Mutating a minibinder against a fimbrial protein

Target fimbrial protein: MKANVLPAVATALALSATMTSSVYAADGVINFSGLVTDVTCTVEGAAPGTGAVVKDVNLGGVSAARLATAGSRANLTGFTIRIGAPGEGSCTNGRTAMVAFDPTSPAIDVATGRLNIDGYDDPSDTTNAKNVQVEVTSRSGTPINVYTEKSEGVVIADNQATIPLAAQLYASGPATEGKVNTRVGFMIEYAE

Starting minibinder: MTATLRLGKNPYYGGYTEMVATSSIGDRRFVLFRKANSDREFLLVVVNVKTGEVEEHEITVER

Predicted starting complex, target first:
């Protein structure tokens, strides 16, 4: 593997300080060996890391009246992410699994960790709701900042784990009627 | 009106649609993507969640 992380990062910043590639190399190294783990679980029945896993959560319908005031929440809907299966020995018992969200997901409102919906940045959009976001939460409704936080951990048993989550509608201002669709990338992280 | 959240697919990075690893060191989140239908081509994205800075590094695994 040829990784040119150090020069590329520092060179772009060092138009005036030609030796800045040393700053990143001097401060640390991204260790990819830590990404090869002895725990490898299928996710919702699909091979890990394929990008093929899609989980759709239907948050239902709501009138804009229920989201008329900024900070209003509606339609808390539980869902799960299942990993592993009976007999899947590579999904090692005793390790803790959690859902980690992809911080590069374009829908993330980085100031709050909620998800913007389709059309949120298009003032001419007449199809999608205005002032509505989707908030990912714990099963009990505690907000999860998808930019900085992860789901609760679940210990793998019988070569599997079921990670509980929920999501709900959130009013970032007085909501208008329209479609609400959003998305976020995710992966399973393992601890221990 | 129907409201839907989709977890999984993130079309943001063109052909790098397969997130294969994540890690965190301090305020930096590391995401490794694999190019669809490739076993050699990766994109490492580093996000500083405090500053919002993003670094992108193409990686090709030699055989």
């Amino acid at each position: 593997m040829k990784a040119n992380v150090l020069p590329a990062v520092a060179t772009a910043l060092a138009l005036s300080a030609t030796m800045t590639s040393s700053v990143y190399a001097a401060d640390g190294v991204i260790n990819f060996s830590g990404l090869v783990t002895d725990v490898t679980c299928t996710v919702e029945g699909a091979a890990p890391g394929t990008g093929a896993v899609v989980k759709d959560v239907n948050l239902g319908g709501v009138s804009a009246a229920r989201l008329a005031t900024a900070g209003s929440r509606a339609n808390l809907t539980g869902f799960t992410i299942r990993i592993g299966a009976p007999g899947e020995g590579s999904c090692t018992n005793g390790r803790t699994a959690m859902v980690a969200f992809d911080p590069t997901s374009p829908a993330i409102d980085v100031a709050t960790g909620r998800l913007n919906i389709d059309g949120y940045d298009d003032p001419s959009d007449t199809t999608n709701a205005k002032n509505v976001q989707v908030e990912v939460t714990s099963r009990s409704g505690t907000p999860i900042n998808v930019y900085t936080e992860k789901s609760e951990g679940v210990v793998i048993a019988d070569n599997q784990a079921t990670i509980p989550l929920a999501a709900q509608l959130y009013a970032s201002g007085p909501a208008t009627e329209g479609k609400v669709n959003t998305r976020v990338g995710f992966m399973i992280e393992y601890a221990e | 009106m129907t409201a839907t959240l989709r977890l999984g697919k993130n079309p943001y990075y063109g052909g790098y649609t397969e997130m294969v690893a994540t890690s965190s060191i301090g305020d930096r989140r590391f995401v490794l993507f694999r190019k669809a239908n490739s076993d050699r081509e990766f994109l490492l994205v580093v996000v500083n969640v405090k500053t919002g800075e993003v670094e992108e590094h193409e990686i090709t695994v030699e055989r």

All structures and binding outcomes here are computed predictions, not measurements.

1. Problem: With the starting design as the template, what does L5N/L7Q/A21Q do? Solution: By the model, this variant is far less likely to bind. In the binder's first strand, L5 rests against target V134 and L7 against target F79, V184 and F186, while second-strand A21 meets target L35. No reliable complex emerges, probably because polar amides suit these greasy surfaces poorly.

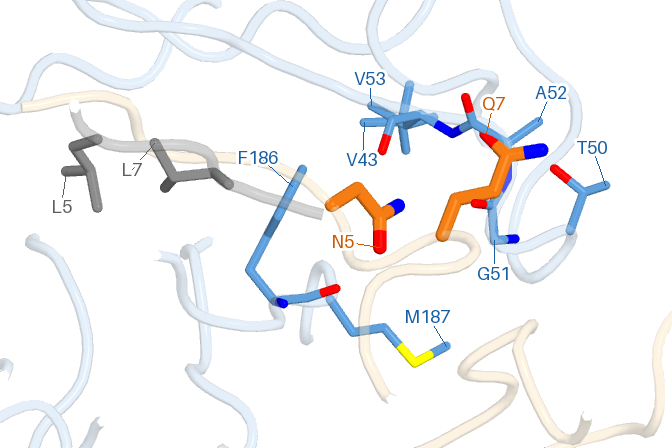
L5N/L7Q laid onto the template's pose near target V53, F186 and M187, with old side chains gray, new ones orange and target residues blue. Only one of the repeated predictions is pictured each time, with dashes for its possible hydrogen bonds; a bond that most other predictions lack is treated as absent in the text.

2. Problem: How does M1N/L7D fare? Solution: It is less likely to bind, by the model, and its placement is uncertain. Binder M1 touches target V62 in the template. Putting a charged aspartate in the hydrophobic site of binder L7 is plausibly the larger cost, though the mutations are not separated.

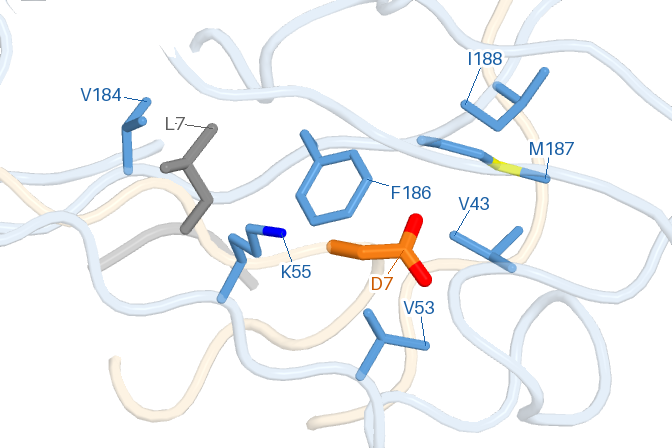
L7D laid onto the template's pose near target K55, V184 and F186.

3. Problem: What follows from M1Q/G8Y/Y12N? Solution: The model finds binding more likely, and this variant becomes the template. Binder Y8 keeps glycine's backbone hydrogen bond to target V184, adds one to F186 and lies against R183 through G185. The pose shifts, and binder K9 pairs with the backbone of target V53. This longer strand pairing may outweigh the fading contacts at binder positions 1 and 12 and a lost bond from binder N10 to target D102.

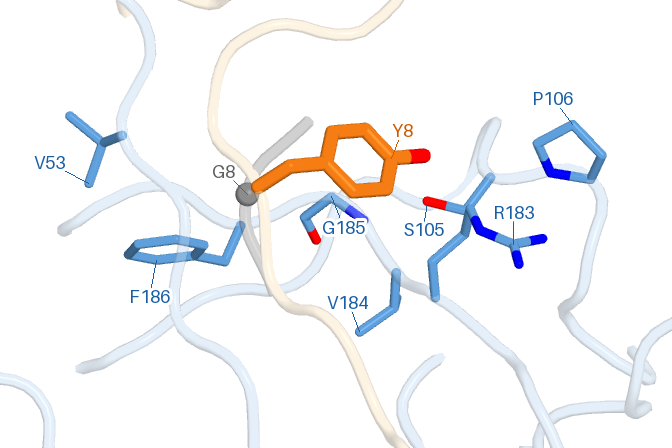
G8Y beside target R183, V184, G185 and F186.

4. Problem: What is the effect of L5I/E18K/R29L/V31I? Solution: Binding becomes much less likely, by the model, which settles on no pose. In the binder's third strand, R29 hydrogen-bonds to the backbone of target F101 and Y147, which a leucine side chain cannot do. That may matter, but the mutations also reverse a charge beside target G49 and reshape side chains against target V134 and P103.

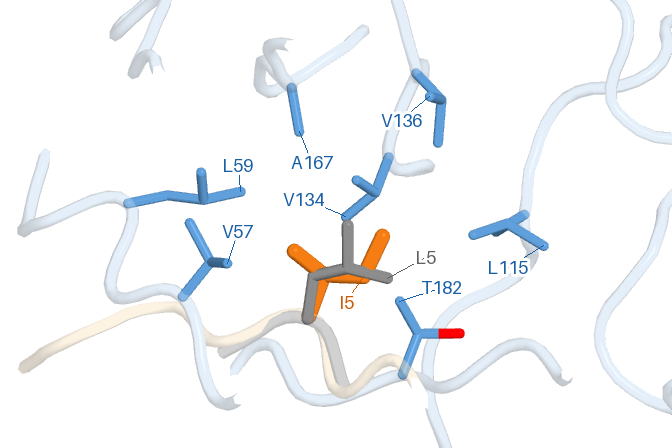
L5I among target V57, L59, V134 and T182.

5. Problem: How does Y8L/R29F/E62Y compare with the template? Solution: It is far less likely to bind, by the model, and lacks a dependable pose. The binder gives up both the ring lying along target R183 through G185 and the arginine that bonds to target backbone. Either loss could be responsible, while binder E62 only grazes the target to begin with.

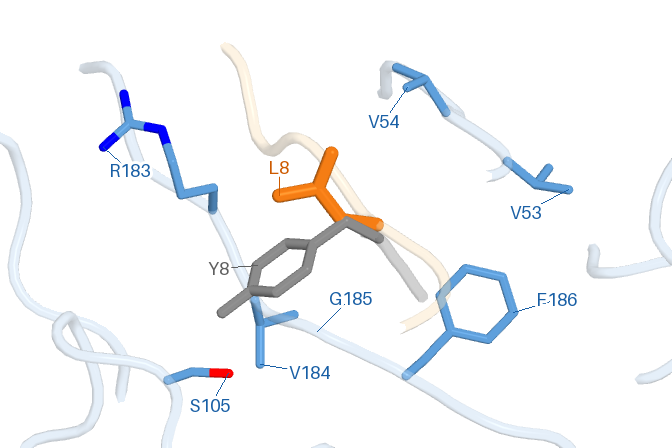
Y8L beside target R183, V184 and G185.

6. Problem: What happens with T2I/L7A/I25L? Solution: The modelled chance of binding falls sharply, with no convincing complex. In the template, binder T2 touches target G60 and binder I25 has no lasting contact. Alanine at position 7 is probably too short to fill the space among target F79, V184 and F186, suggesting that size matters there as well as hydrophobicity.

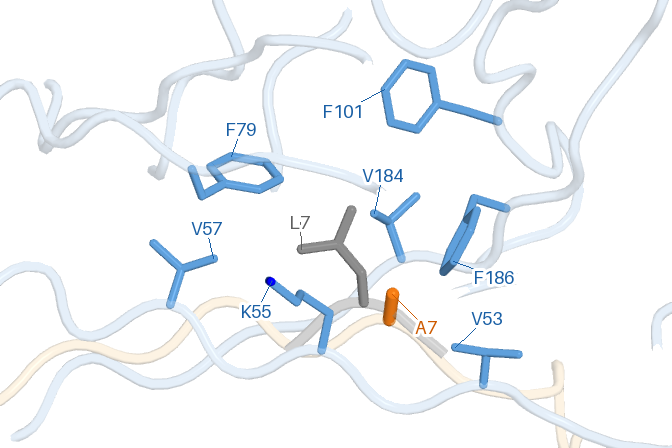
L7A among target F79, V184 and F186.

7. Problem: What does A3G/H57N/V61M change? Solution: The model rates it less likely to bind. Binder G3 keeps the backbone bonds to target L59 and G60 but loses alanine's packing against L59 and V180. Binder positions 57 and 61 also let go of target V23 and M19. New contacts from binder T4 and Y13 apparently do not repay these hydrophobic losses.

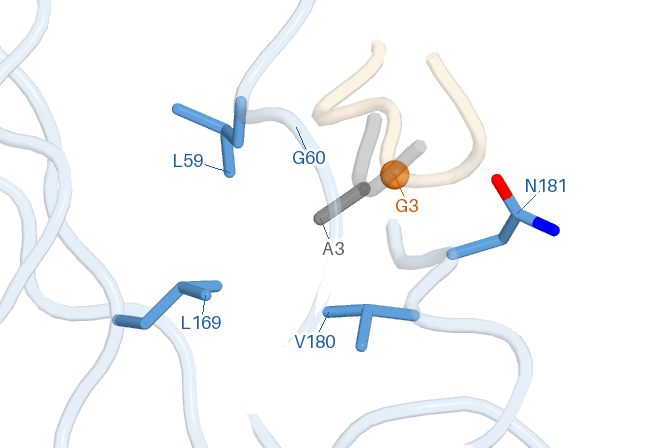
A3G near target L59, G60 and V180.

8. Problem: Where does L5Q/F30I leave the design? Solution: Far less likely to bind, by the model, and without a trustworthy pose. Glutamine brings a polar group to the site by target V134, where it would probably lack hydrogen-bond partners. The variant also removes the third-strand ring that leans on target I30 and L35.

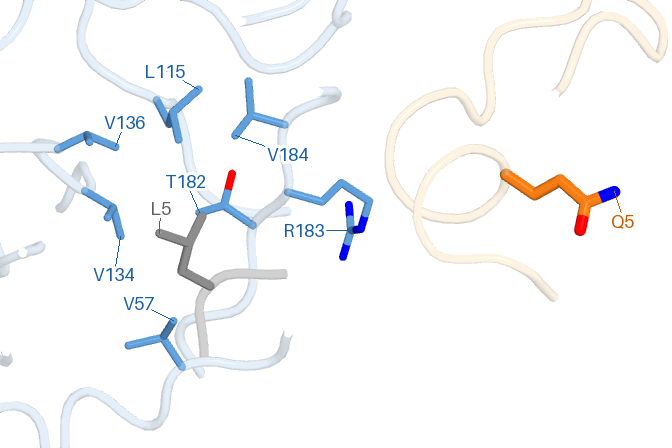
L5Q laid onto the template's pose near target V57, V134 and T182.

9. Problem: What comes of K9V/R29F/F33K/H57V? Solution: The model makes binding much less likely and cannot place the binder securely. Binder K9 lies against target V43, V53, F186 and M187, a span that valine may be too short to cover. The side-chain bonds of binder R29 are again forfeited, and changes near target D102 and V23 further blur the cause.

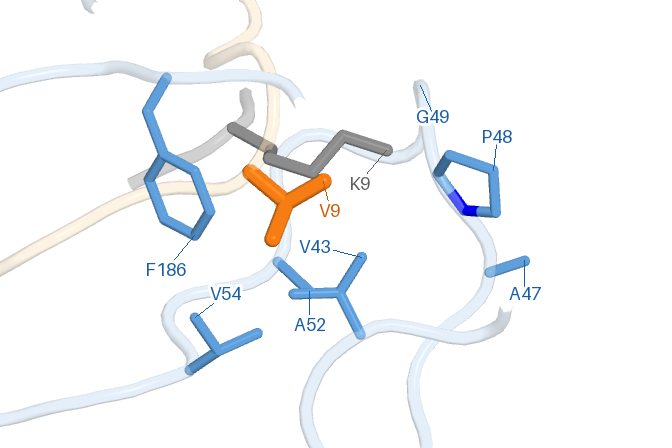
K9V near target V43, A52 and F186.

10. Problem: How does N10E/F33Y/L44Q/V49T turn out? Solution: This variant is more likely to bind, by the model, and becomes the template. Where binder F33 only brushes target D102 and T104, Y33 hydrogen-bonds to both, so its hydroxyl may contribute to the gain. Binder E10 touches target G51 and A52 but drops a bond to V53. Binder Q44 loosens contact with target F32, while binder T49 stays against target Y147 and T148.

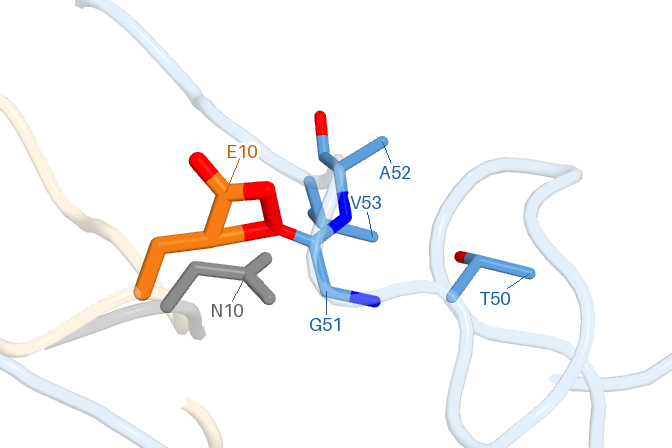
N10E beside target G51, A52 and V53.

11. Problem: What does A3W/E18G/R29L do? Solution: By the model, binding is far less likely, and no clear pose remains. Tryptophan may overcrowd the spot that binder A3 occupies against target L59 and V180. The other mutations remove side chains that hydrogen-bond to the target backbone at G49, F101 and Y147.

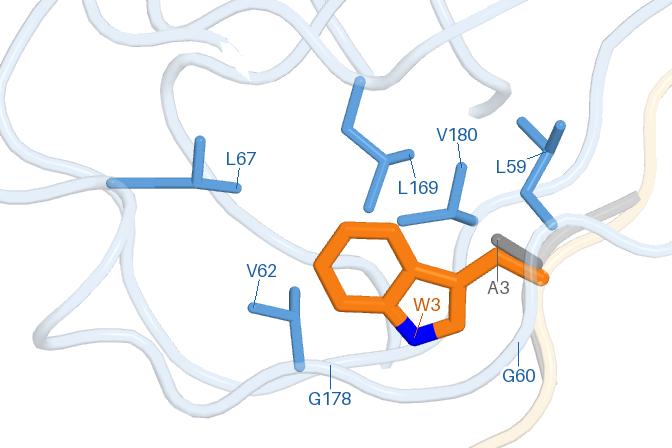
A3W among target L59, L169 and V180.

12. Problem: What results from T2F/L5W/V47L/E55N? Solution: The variant is much less likely to bind, by the model, with its position unresolved. Tryptophan is plausibly too bulky for the leucine site by target V134 and T182. Enlarging binder V47 could also upset its fit against target P103 and Y147, whereas binder T2 and E55 have little contact to lose.

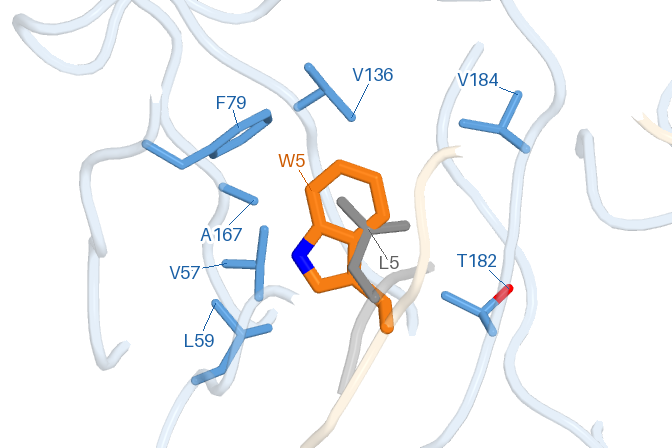
L5W among target V57, F79, V136 and T182.

13. Problem: How does F30A/L32F/D39E/V46L fare? Solution: The model judges it far less likely to bind and gives no firm pose. The contacts explain little: binder F30 touches target G28, binder L32 skims target F32, and the other two make no steady contact. The binder's own sheet may be disturbed.

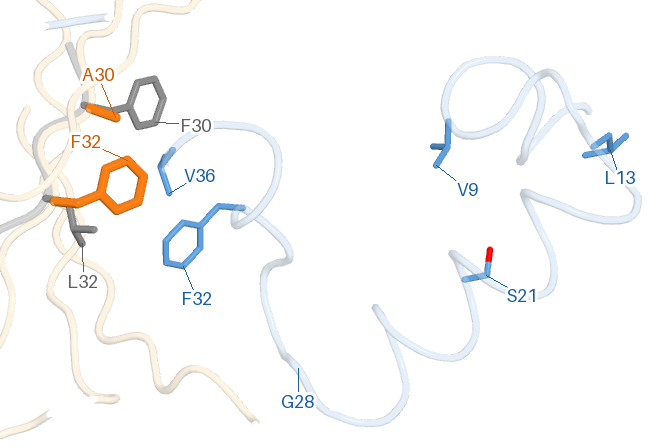
F30A/L32F near target G28, F32 and V36.

14. Problem: What is the effect of T2I/A3E/K9I/T49D? Solution: Predicted binding becomes far less likely, with no credible complex. Glutamate replaces a small side chain facing hydrophobic target L59 and V180, and aspartate replaces one against target Y147 and T148. Burying those charges could be costly, as could losing the reach of binder K9.

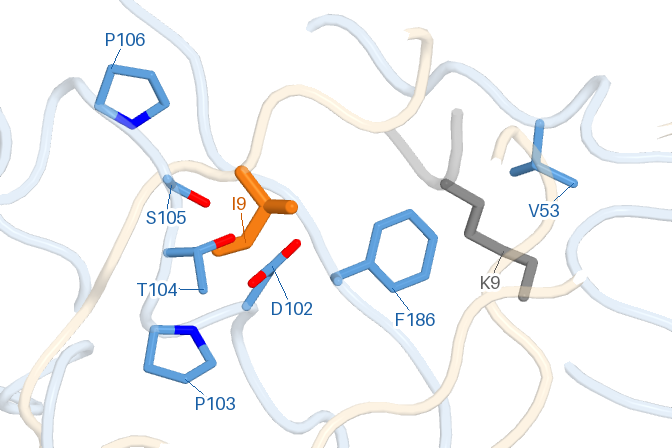
K9I laid onto the template's pose near target V53, D102 and F186.

15. Problem: What happens with L5I/E55Y/I59F? Solution: It is far less likely to bind, by the model. Binder I5 keeps the backbone bond to target V57 and contact with V134 and T182, exchanging packing against R183 for V57, L59 and L115. In the binder's fifth strand, F59 has less contact with target V23 than isoleucine does, and Y55 hardly reaches target V9. These changes do not clearly explain so large a drop.

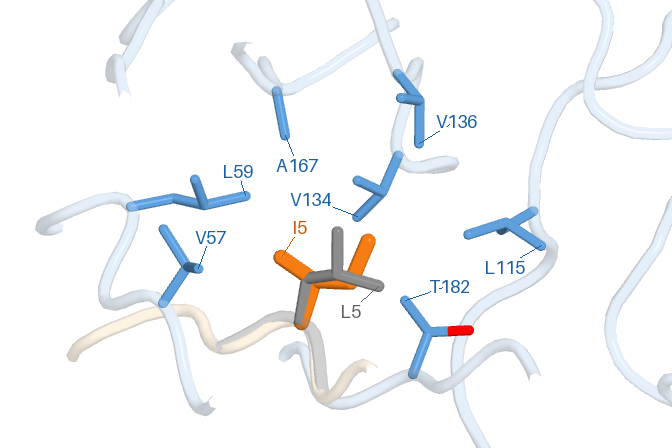
L5I among target V57, L59, L115 and V134.

16. Problem: What follows from G52L/V54K? Solution: Binding is more likely, by the model, and both fifth-strand mutations join the template. Binder G52 scarcely meets target Y147, whereas L52 packs against it and adds a backbone hydrogen bond; binder K54 only brushes that tyrosine. Binder S24 also gains bonds to target K150 and E189. Covering the aromatic ring and adding these bonds may offset losses such as the bond from binder Y33 to target T104.

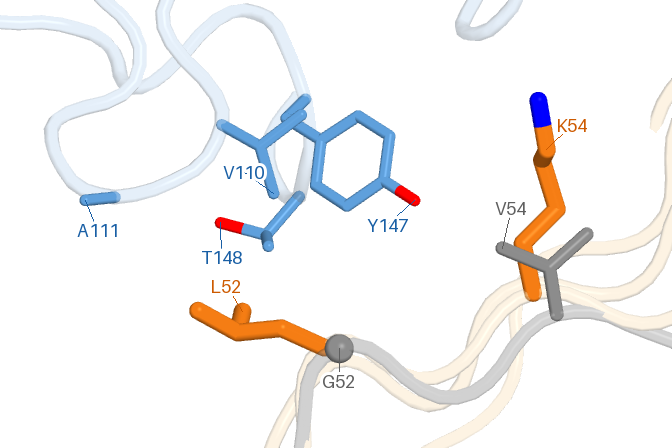
G52L/V54K near target Y147 and T148, with the old binder laid onto the new pose.

The best design is variant 16, which carries M1Q/G8Y/N10E/Y12N/F33Y/L44Q/V49T/G52L/V54K and is far more likely to bind than the start, by the model.

Its sequence: QTATLRLYKEPNYGGYTEMVATSSIGDRRFVLYRKANSDREFLQVVVNTKTLEKEEHEITVER

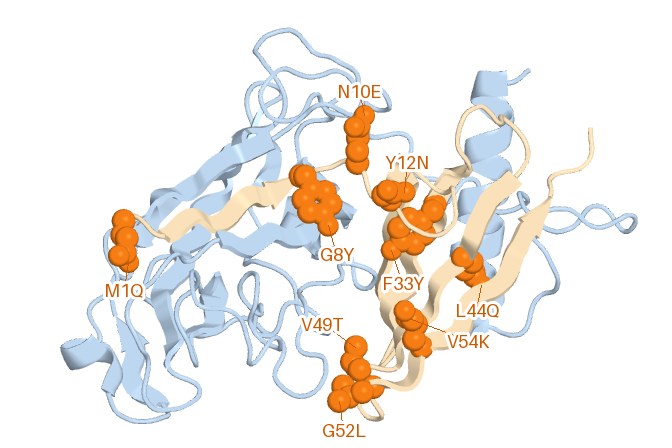
The final complex, with the target pale blue, the binder pale orange and side chains that differ from the start as orange spheres.

The predictions favor a binder whose first strand pairs with target backbone on both sides, along V53 to G60 and V180 to F186. Because mutations always come in groups, each side-chain preference is an inference. On the binder, that stretch appears to need a small alanine at 3, leucines at 5 and 7 for the hydrophobic groove, tyrosine at 8 and a long lysine at 9.

At a second patch, the predictions favor binder R29 bonding to the backbone of target F101 and Y147, binder Y33 bonding to target D102, and hydrophobic binder V47 and L52 against target Y147. They disfavor polar or charged residues at binder positions 3, 5 and 7, changes of size or branching there, and hydrophobic replacements for R29.